The target, a MarR family transcriptional regulator: MTASDYQQLVVLLQEFSQASDRYVESTGAQFGTHRTDMNALSIIMKYQQRGALPSPKDLSNELQLSSPATTAMLDRLSRLGLIERLRSDHDRRVMRISPTEKAWTKGREMFMPLGMKMMEVIGNYNENELQIITRFMTDAIAGVDSAREEAVTQSPGNLQNPPMGNSIDR

The starting design, an 86-residue minibinder: DEDDEELLELLEELARELVEYLLENNPNITKKEAERFLKYMIKFVRKVFNRYKKEGENDEEAKKKFVSTIKSANVAMLEQYFGVIP

Folding the sequences together gives this model.
Amino acid sequence: MTASDYQQLVVLLQEFSQASDRYVESTGAQFGTHRTDMNALSIIMKYQQRGALPSPKDLSNELQLSSPATTAMLDRLSRLGLIERLRSDHDRRVMRISPTEKAWTKGREMFMPLGMKMMEVIGNYNENELQIITRFMTDAIAGVDSAREEAVTQSPGNLQNPPMGNSIDR
Amino acid sequence: DEDDEELLELLEELARELVEYLLENNPNITKKEAERFLKYMIKFVRKVFNRYKKEGENDEEAKKKFVSTIKSANVAMLEQYFGVIP
Repeated sequence: MTASDYQQLVVLLQEFSQASDRYVESTGAQFGTHRTDMNALSIIMKYQQRGALPSPKDLSNELQLSSPATTAMLDRLSRLGLIERLRSDHDRRVMRISPTEKAWTKGREMFMPLGMKMMEVIGNYNENELQIITRFMTDAIAGVDSAREEAVTQSPGNLQNPPMGNSIDR
Repeated sequence: DEDDEELLELLEELARELVEYLLENNPNITKKEAERFLKYMIKFVRKVFNRYKKEGENDEEAKKKFVSTIKSANVAMLEQYFGVIP
């Protein structure tokens, strides 16, 4: 195993992220939505699948958006018929965001083809290989989250490119 | 061979039963959406079955584990795209 092998994996993670972004951008444009809108819907649906509903603040934090940007996004999703705003029983000032059935239908149209293509890829690997891949991906996701948390702590609200290697370290 | 064909038929039938259950219990889901999802599930089932056939152990315990695993994977895929199944 060479240093090139280690570098190749880092590049592949970057390329996977960029490929996913291209998919969301091109499919979101077909549905008249922005990338941020699609990310928000994904988060809202994850909350609902877990029996919960996010607040605008939850979405602001998850998406790293300002309060005005979050409001503008939610207004757009509402106009598209993709979300509803619900008031909390315990505090009328607290709103919860619920996806509509239209959002679920659009989400399936957008993401089911990608998910099924990924299942084809996964089907090429045996159980032992999948265990190793799962561990790696879990660790990689945690690593990205940890790096983002450190950058936010050092420069809240200004997440630029993190330092890269010795030659680009700032 | 004939045992392999019977196993594949079982897995495909389990997938069809799952999609039929989805349609019966979710009136907002169209038959067209369910059929598209079924095509994906069948494609996945066939791919993993071909791997199992090449690499797999052929005793009854391994076969039962394989069926259970595929069934669980199909349920997980269904829940990912259609939500919790009643």

The site is largely helical. It runs from the target's Glu101 and Arg108 across a nonpolar stretch (Phe111, Met112, Met116, Met119) to the more polar Glu120, Asn124 and Glu127, with Gln49 also taking part. The binder faces it mainly with helices 2 and 3.

All structures and binding effects here are computational predictions, with no experimental measurement behind them. Each variant is compared with the reference, the best design up to that point, initially the starting design.

## Positions 40 and 79

The binder's Tyr40, lying against the target's Met112 and Met116, changes to Leu. Glu79, whose backbone hydrogen-bonds to the target's Gln49, becomes Ser. The variant is expected to be a weaker binder. Its placement is uncertain, but leucine may cover the methionines less well than a broad ring.

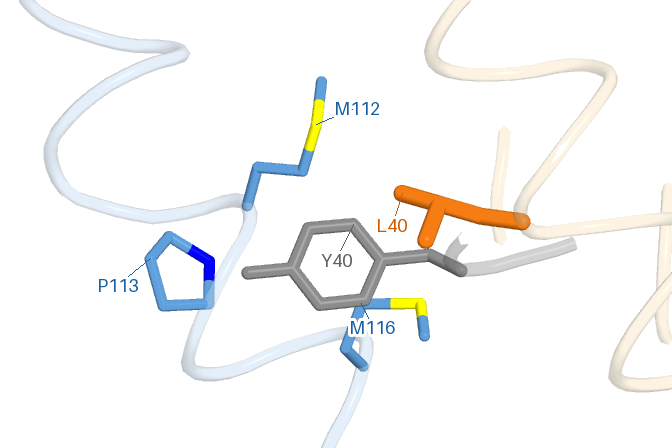
Tyr40 to Leu beside Met112, Pro113 and Met116, with the old side chain gray, the new one orange and target residues blue. Each close-up shows one of several predicted models, with close polar atoms joined by dashes; the description keeps to bonds found in a majority of the models.

## Positions 28 and 51

Asn28 to Lys alters a loop contact with the target's Glu101. Arg51 to Met replaces a side chain that touches Asn124 and Tyr125 and hydrogen-bonds to the Gly123 backbone. Weaker binding is expected. Lys28 still meets Glu101, while Met51 keeps only Asn124, so losing arginine's polar tip may be the cost.

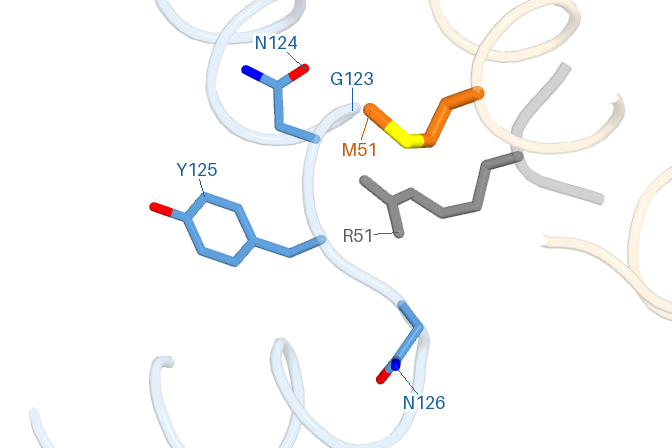
Arg51 to Met near the target's Gly123 through Asn126.

## Positions 65 and 81

Lys65, salt-bridged to the target's Glu127, becomes Leu. Tyr81, which contacts Arg108, Phe111, Met112 and Met116, becomes Arg. The prediction is a much weaker binder, with no reliable pose. One swap removes a charge pair and the other brings positive charge to a greasy patch beside Arg108; either could be responsible.

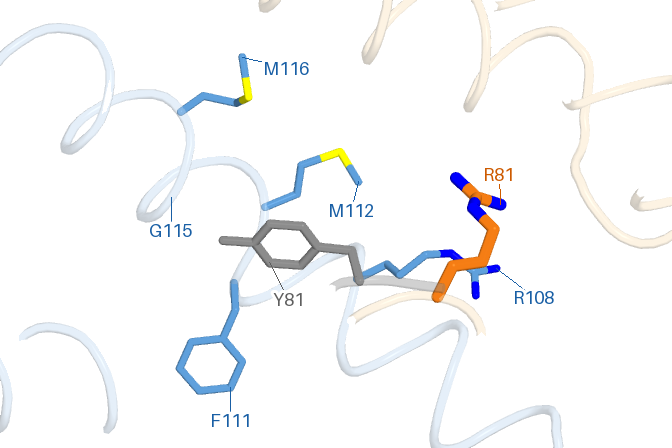
Tyr81 to Arg among the target's Arg108, Phe111, Met112 and Met116.

## Positions 33, 43 and 44

The swaps are Glu33 to Asp, Lys43 to Asp and Phe44 to Leu. The old residues pair with the target's Arg108, pair with Glu120 and rest on Met119, respectively. This variant is expected to bind far more weakly, and cannot be confidently placed. Asp43 may repel Glu120, while the other replacements may fall short of their partners.

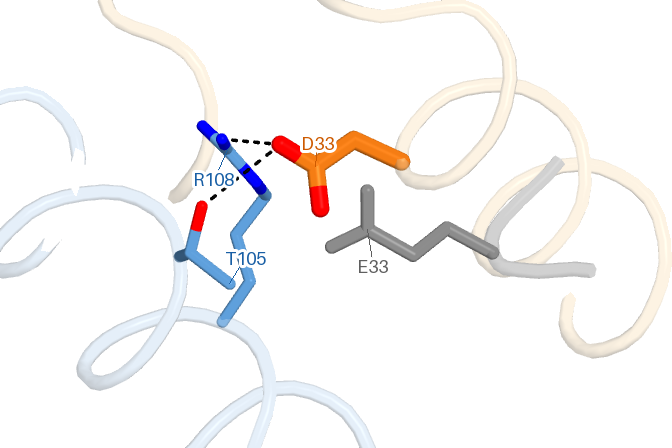
Glu33 to Asp near the target's Thr105 and Arg108.

## Positions 47 and 84

Lys47 to Tyr replaces a residue that leans on the target's Glu120 and hydrogen-bonds to Asn124. Val84 to Leu affects a loop without lasting target contact. A far weaker binder is expected, and no clear pose emerges. A rigid ring may fit poorly where flexible lysine lay.

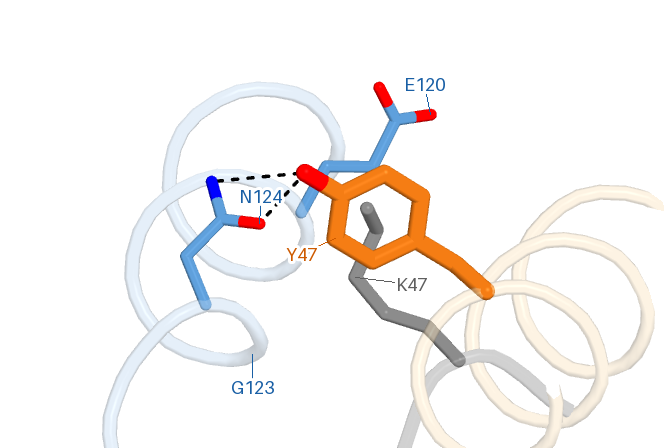
Lys47 to Tyr beside the target's Glu120, Gly123 and Asn124.

## Positions 37, 55 and 77

Phe37, on the target's Met112, becomes Asn; Glu55, grazing Asn126, becomes Tyr; and Met77, on Met116 and Met119, becomes Trp. Predicted binding is much weaker, with the complex unresolved. Polar asparagine and bulky tryptophan could each disrupt the fit against the methionines.

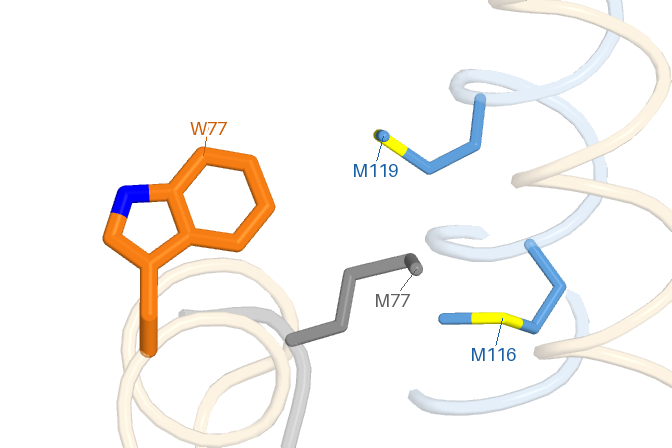
Met77 to Trp, overlaid on the reference pose, with the target's Met116 and Met119.

## Positions 43 and 80

Lys43, salt-bridged to the target's Glu120, changes to Arg, and Gln80, brushing Gln49 and Trp104, changes to Lys. The variant is expected to be a stronger binder and becomes the reference.

Arg43 lies against Glu120 without the salt bridge, and the Lys80 backbone hydrogen-bonds to Gln49. The binder's Val48 gains contact with Gly123 as Lys47 leaves Glu120. A small reseating may explain the gain, though neither swap can be credited alone.

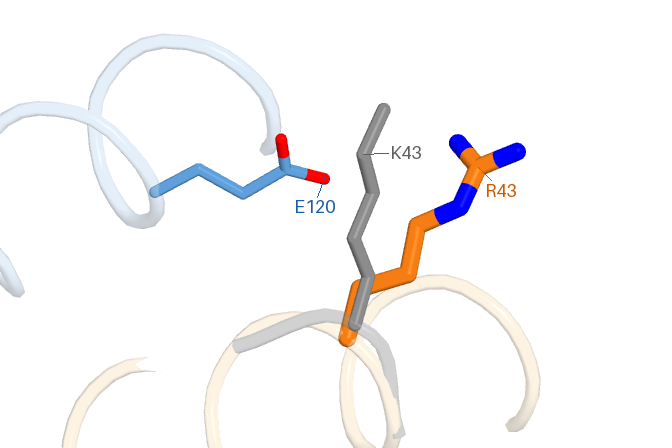
Lys43 to Arg beside the target's Glu120.

## Positions 37, 43 and 47

Phe37 to Ile alters a contact with the target's Met112 and Met116, Arg43 to Lys one with Glu120, and Lys47 to Tyr one with Gly123 and Asn124. Much weaker binding is expected, without a dependable pose. Both variants carrying Tyr47 fare badly, which casts suspicion on it without isolating it.

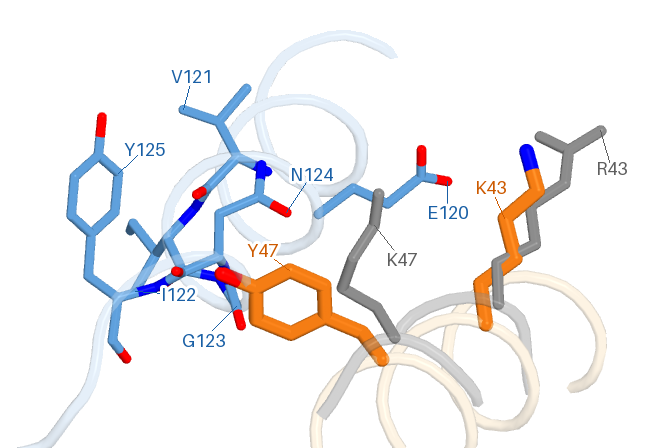
Lys47 to Tyr and Arg43 to Lys, overlaid on the reference pose, along the target's Glu120 through Tyr125.

## Positions 33 and 79

Glu33, the partner of the target's Arg108, becomes Ala. Glu79, linked through its backbone to Gln49, becomes Lys. The result is expected to be a far weaker binder. Ala33 only skims Met112, Lys79 has no stable contact, and Val48 leaves Gly123. The missing salt bridge is a likely cause.

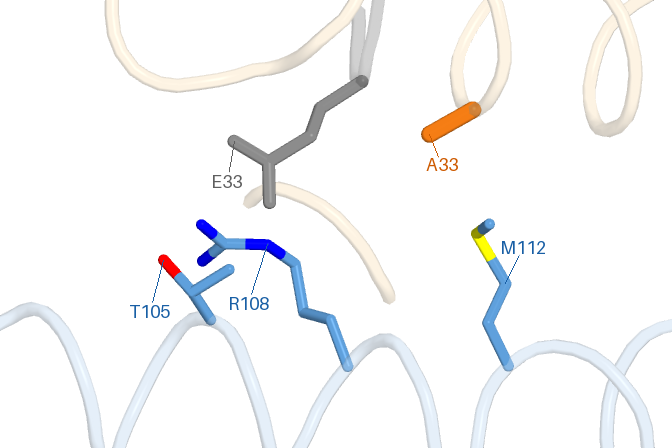
Glu33 to Ala near the target's Thr105, Arg108 and Met112.

## Positions 47 and 54

Lys47, against the target's Gly123 and Asn124, is swapped to Ser, and Lys54, with no steady partner, to Arg. A stronger binder is expected, and both swaps carry forward.

Ser47 nestles against Glu120 and Gly123, hydrogen-bonding to the Glu120 backbone. Arg54 bonds to the Asn124 backbone, and the binder's Glu55 to Asn126. Glycine leaves the target's main chain exposed, so a small polar neighbor may suit it, with arginine reaching in from farther away.

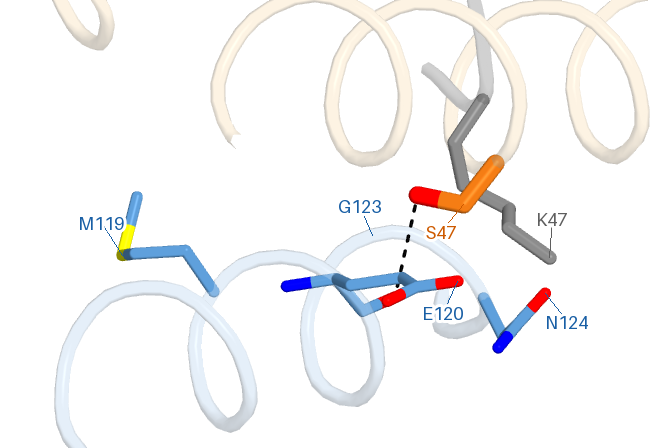
Lys47 to Ser beside the target's Glu120, Gly123 and Asn124.

## Positions 40, 64 and 79

Tyr40, now on the target's Pro113 and Met116, becomes Asp. Lys64, without regular target contact, becomes Ala, and Glu79, grazing Gln49, becomes Lys. This variant is expected to bind more weakly. Asp40 retains only Met116, and the other two hold no contact. A short, charged group probably covers this nonpolar surface poorly.

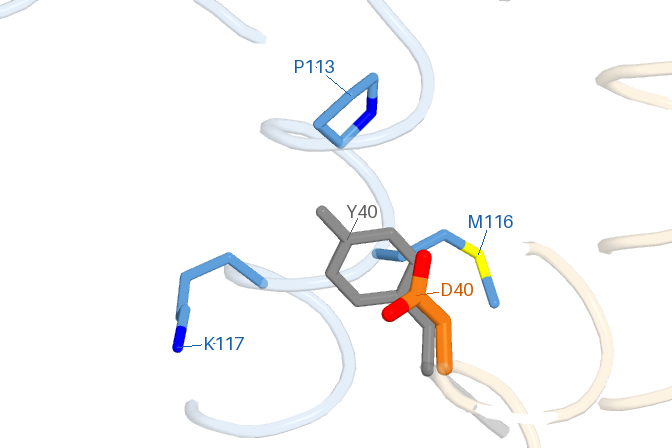
Tyr40 to Asp near the target's Pro113, Met116 and Lys117.

## Positions 52, 55 and 79

Tyr52 to Arg changes a residue with no steady target contact. Glu55 to Asp shortens a hydrogen-bond partner of the target's Asn126, and Glu79 to Lys reverses a charge at the edge of Gln49. The variant is expected to be a stronger binder and takes over as the reference.

The contacts do not explain why. Arg52 finds no partner, Asp55 and Lys79 touch only lightly, and Arg51 loses its hydrogen bonds to the Gly123 and Tyr125 backbone. Lys79 is evidently tolerated here, which suggests that its companion swaps caused the earlier setbacks.

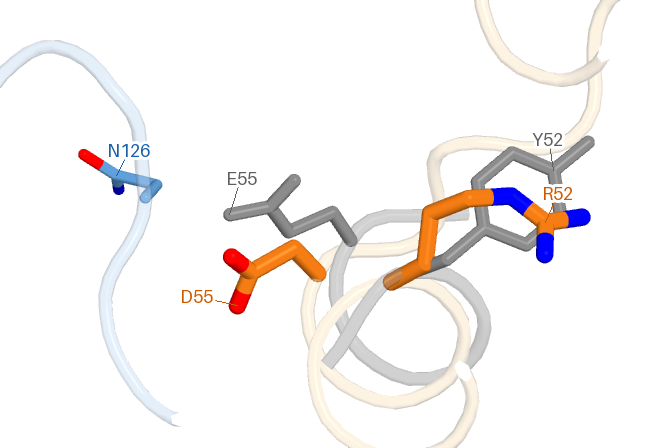
Glu55 to Asp and Tyr52 to Arg, with the target's Asn126.

## Positions 29 and 59

In the binder's loops, Ile29, just reaching the target's Arg108, becomes Val, and Asp59, with no lasting contact, becomes Gly. Expected binding is essentially unchanged, so the reference stays. The contacts are also much the same, consistent with peripheral roles.

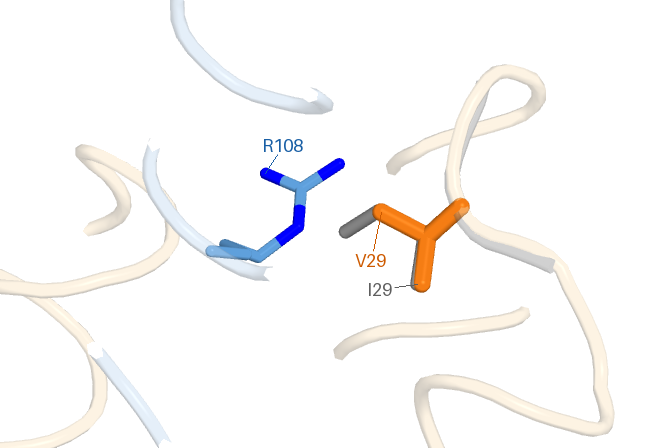
Ile29 to Val near the target's Arg108.

## Positions 41, 43 and 47

Met41, brushing the target's Met116, becomes Phe. Arg43, on Glu120, becomes Tyr, and Ser47, bonded to that residue's backbone, becomes Arg. The prediction is a weaker binder. Arg47 gains a salt bridge to Glu120 and a hydrogen bond to Asn124, but Phe41 and Tyr43 make only glancing contact. The new bonds may not repay the loss of serine's close fit and Arg43's packing.

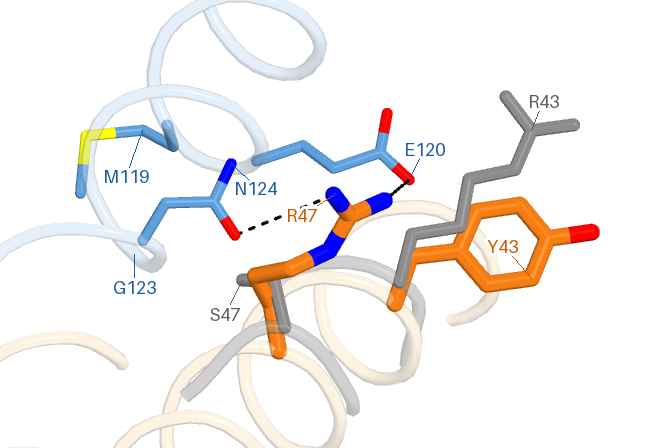
Ser47 to Arg and Arg43 to Tyr beside the target's Glu120, Gly123 and Asn124.

## Positions 33 and 51

Glu33 to Gln neutralizes the partner of the target's Arg108. Arg51 to Ile shortens a side chain spanning Asn124, Tyr125 and Asn126. The variant is expected to be a much weaker binder, and its pose is uncertain. Losing either the charge pair or arginine's reach could account for this.

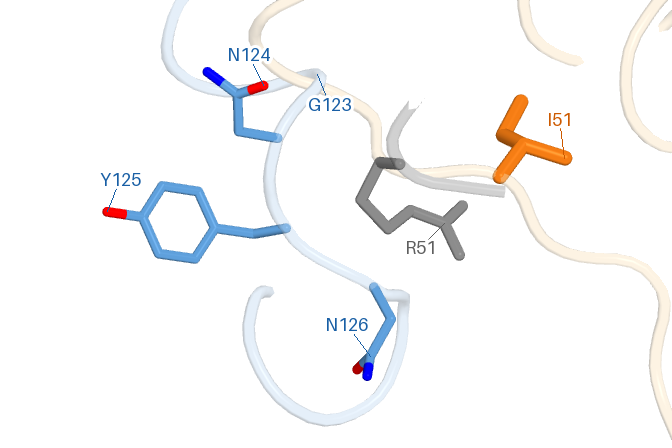
Arg51 to Ile, overlaid on the reference pose, near the target's Gly123 through Asn126.

## Positions 43 and 48

Arg43, against the target's Glu120, changes to Gln, and Val48, against Gly123, to Trp. Far weaker binding is expected. Trp48 touches Met119, Ile122 and Gly123 and hydrogen-bonds to the Met119 backbone, while Gln43 hardly reaches Glu120. Neighbors shift too: Arg51 moves from Asn126 to Gly123, and Ser47 leaves Gly123. The large ring may be wedging the helices out of their close fit.

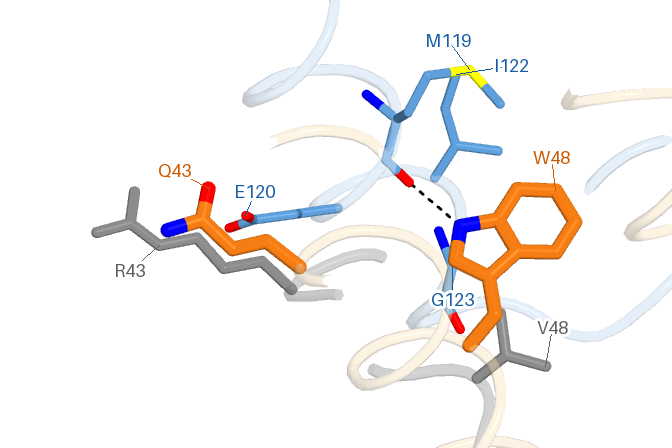
Val48 to Trp and Arg43 to Gln near the target's Met119, Glu120, Ile122 and Gly123.

## Positions 44 and 51

Phe44 to Ile removes the ring on the target's Met119, and Arg51 to Tyr replaces the contact along Asn124 through Asn126. A much weaker binder is expected, with no trustworthy pose. Branched isoleucine may cover methionine poorly, and tyrosine lacks arginine's flexibility and charge.

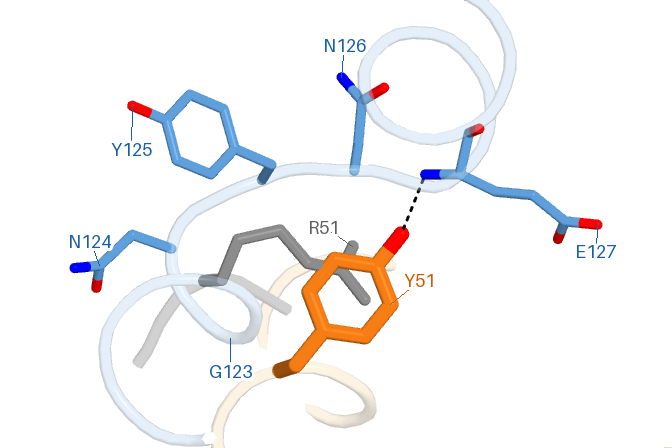
Arg51 to Tyr near the target's Gly123 through Glu127.

## What the target favors

The best design overall comes from the swaps at positions 52, 55 and 79: DEDDEELLELLEELARELVEYLLENNPNITKKEAERFLKYMIRFVRSVFNRRKRDGENDEEAKKKFVSTIKSANVAMLKKYFGVIP

It differs from the start by Arg43, Ser47, Arg52, Arg54, Asp55, Lys79 and Lys80. It is expected to be a far stronger binder, and its interface is confidently modelled.

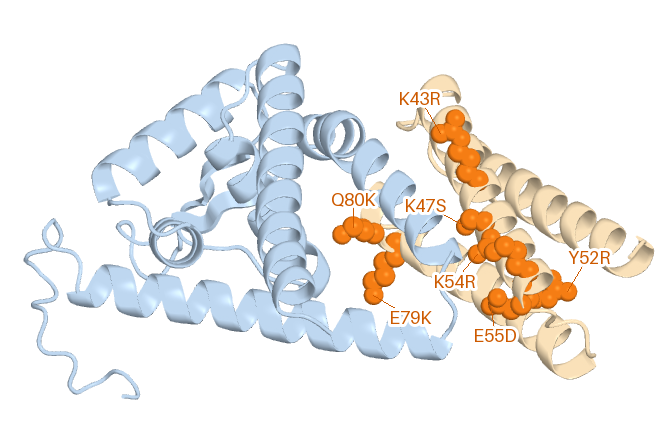
The final complex, with the target pale blue, the binder pale orange and side chains that differ from the start as orange spheres.

The predictions favor a largely aromatic core, with the binder's Phe37, Tyr40, Phe44, Met77, Tyr81 and Phe82 covering the target's methionine-rich stretch. Around it, they favor glutamate at 33 for Arg108 and positive side chains at 43 and 65 for Glu120 and Glu127. Near the target's Gly123, compact Ser47 and Val48 are preferred, with long Arg51 and Arg54 reaching the region around Asn124.

Since every variant combines swaps, individual preferences remain inferences. The pattern argues against shrinking the core rings or making them polar, shortening or neutralizing Glu33, replacing Arg51, and crowding positions 47 and 48, even when a larger residue adds contacts.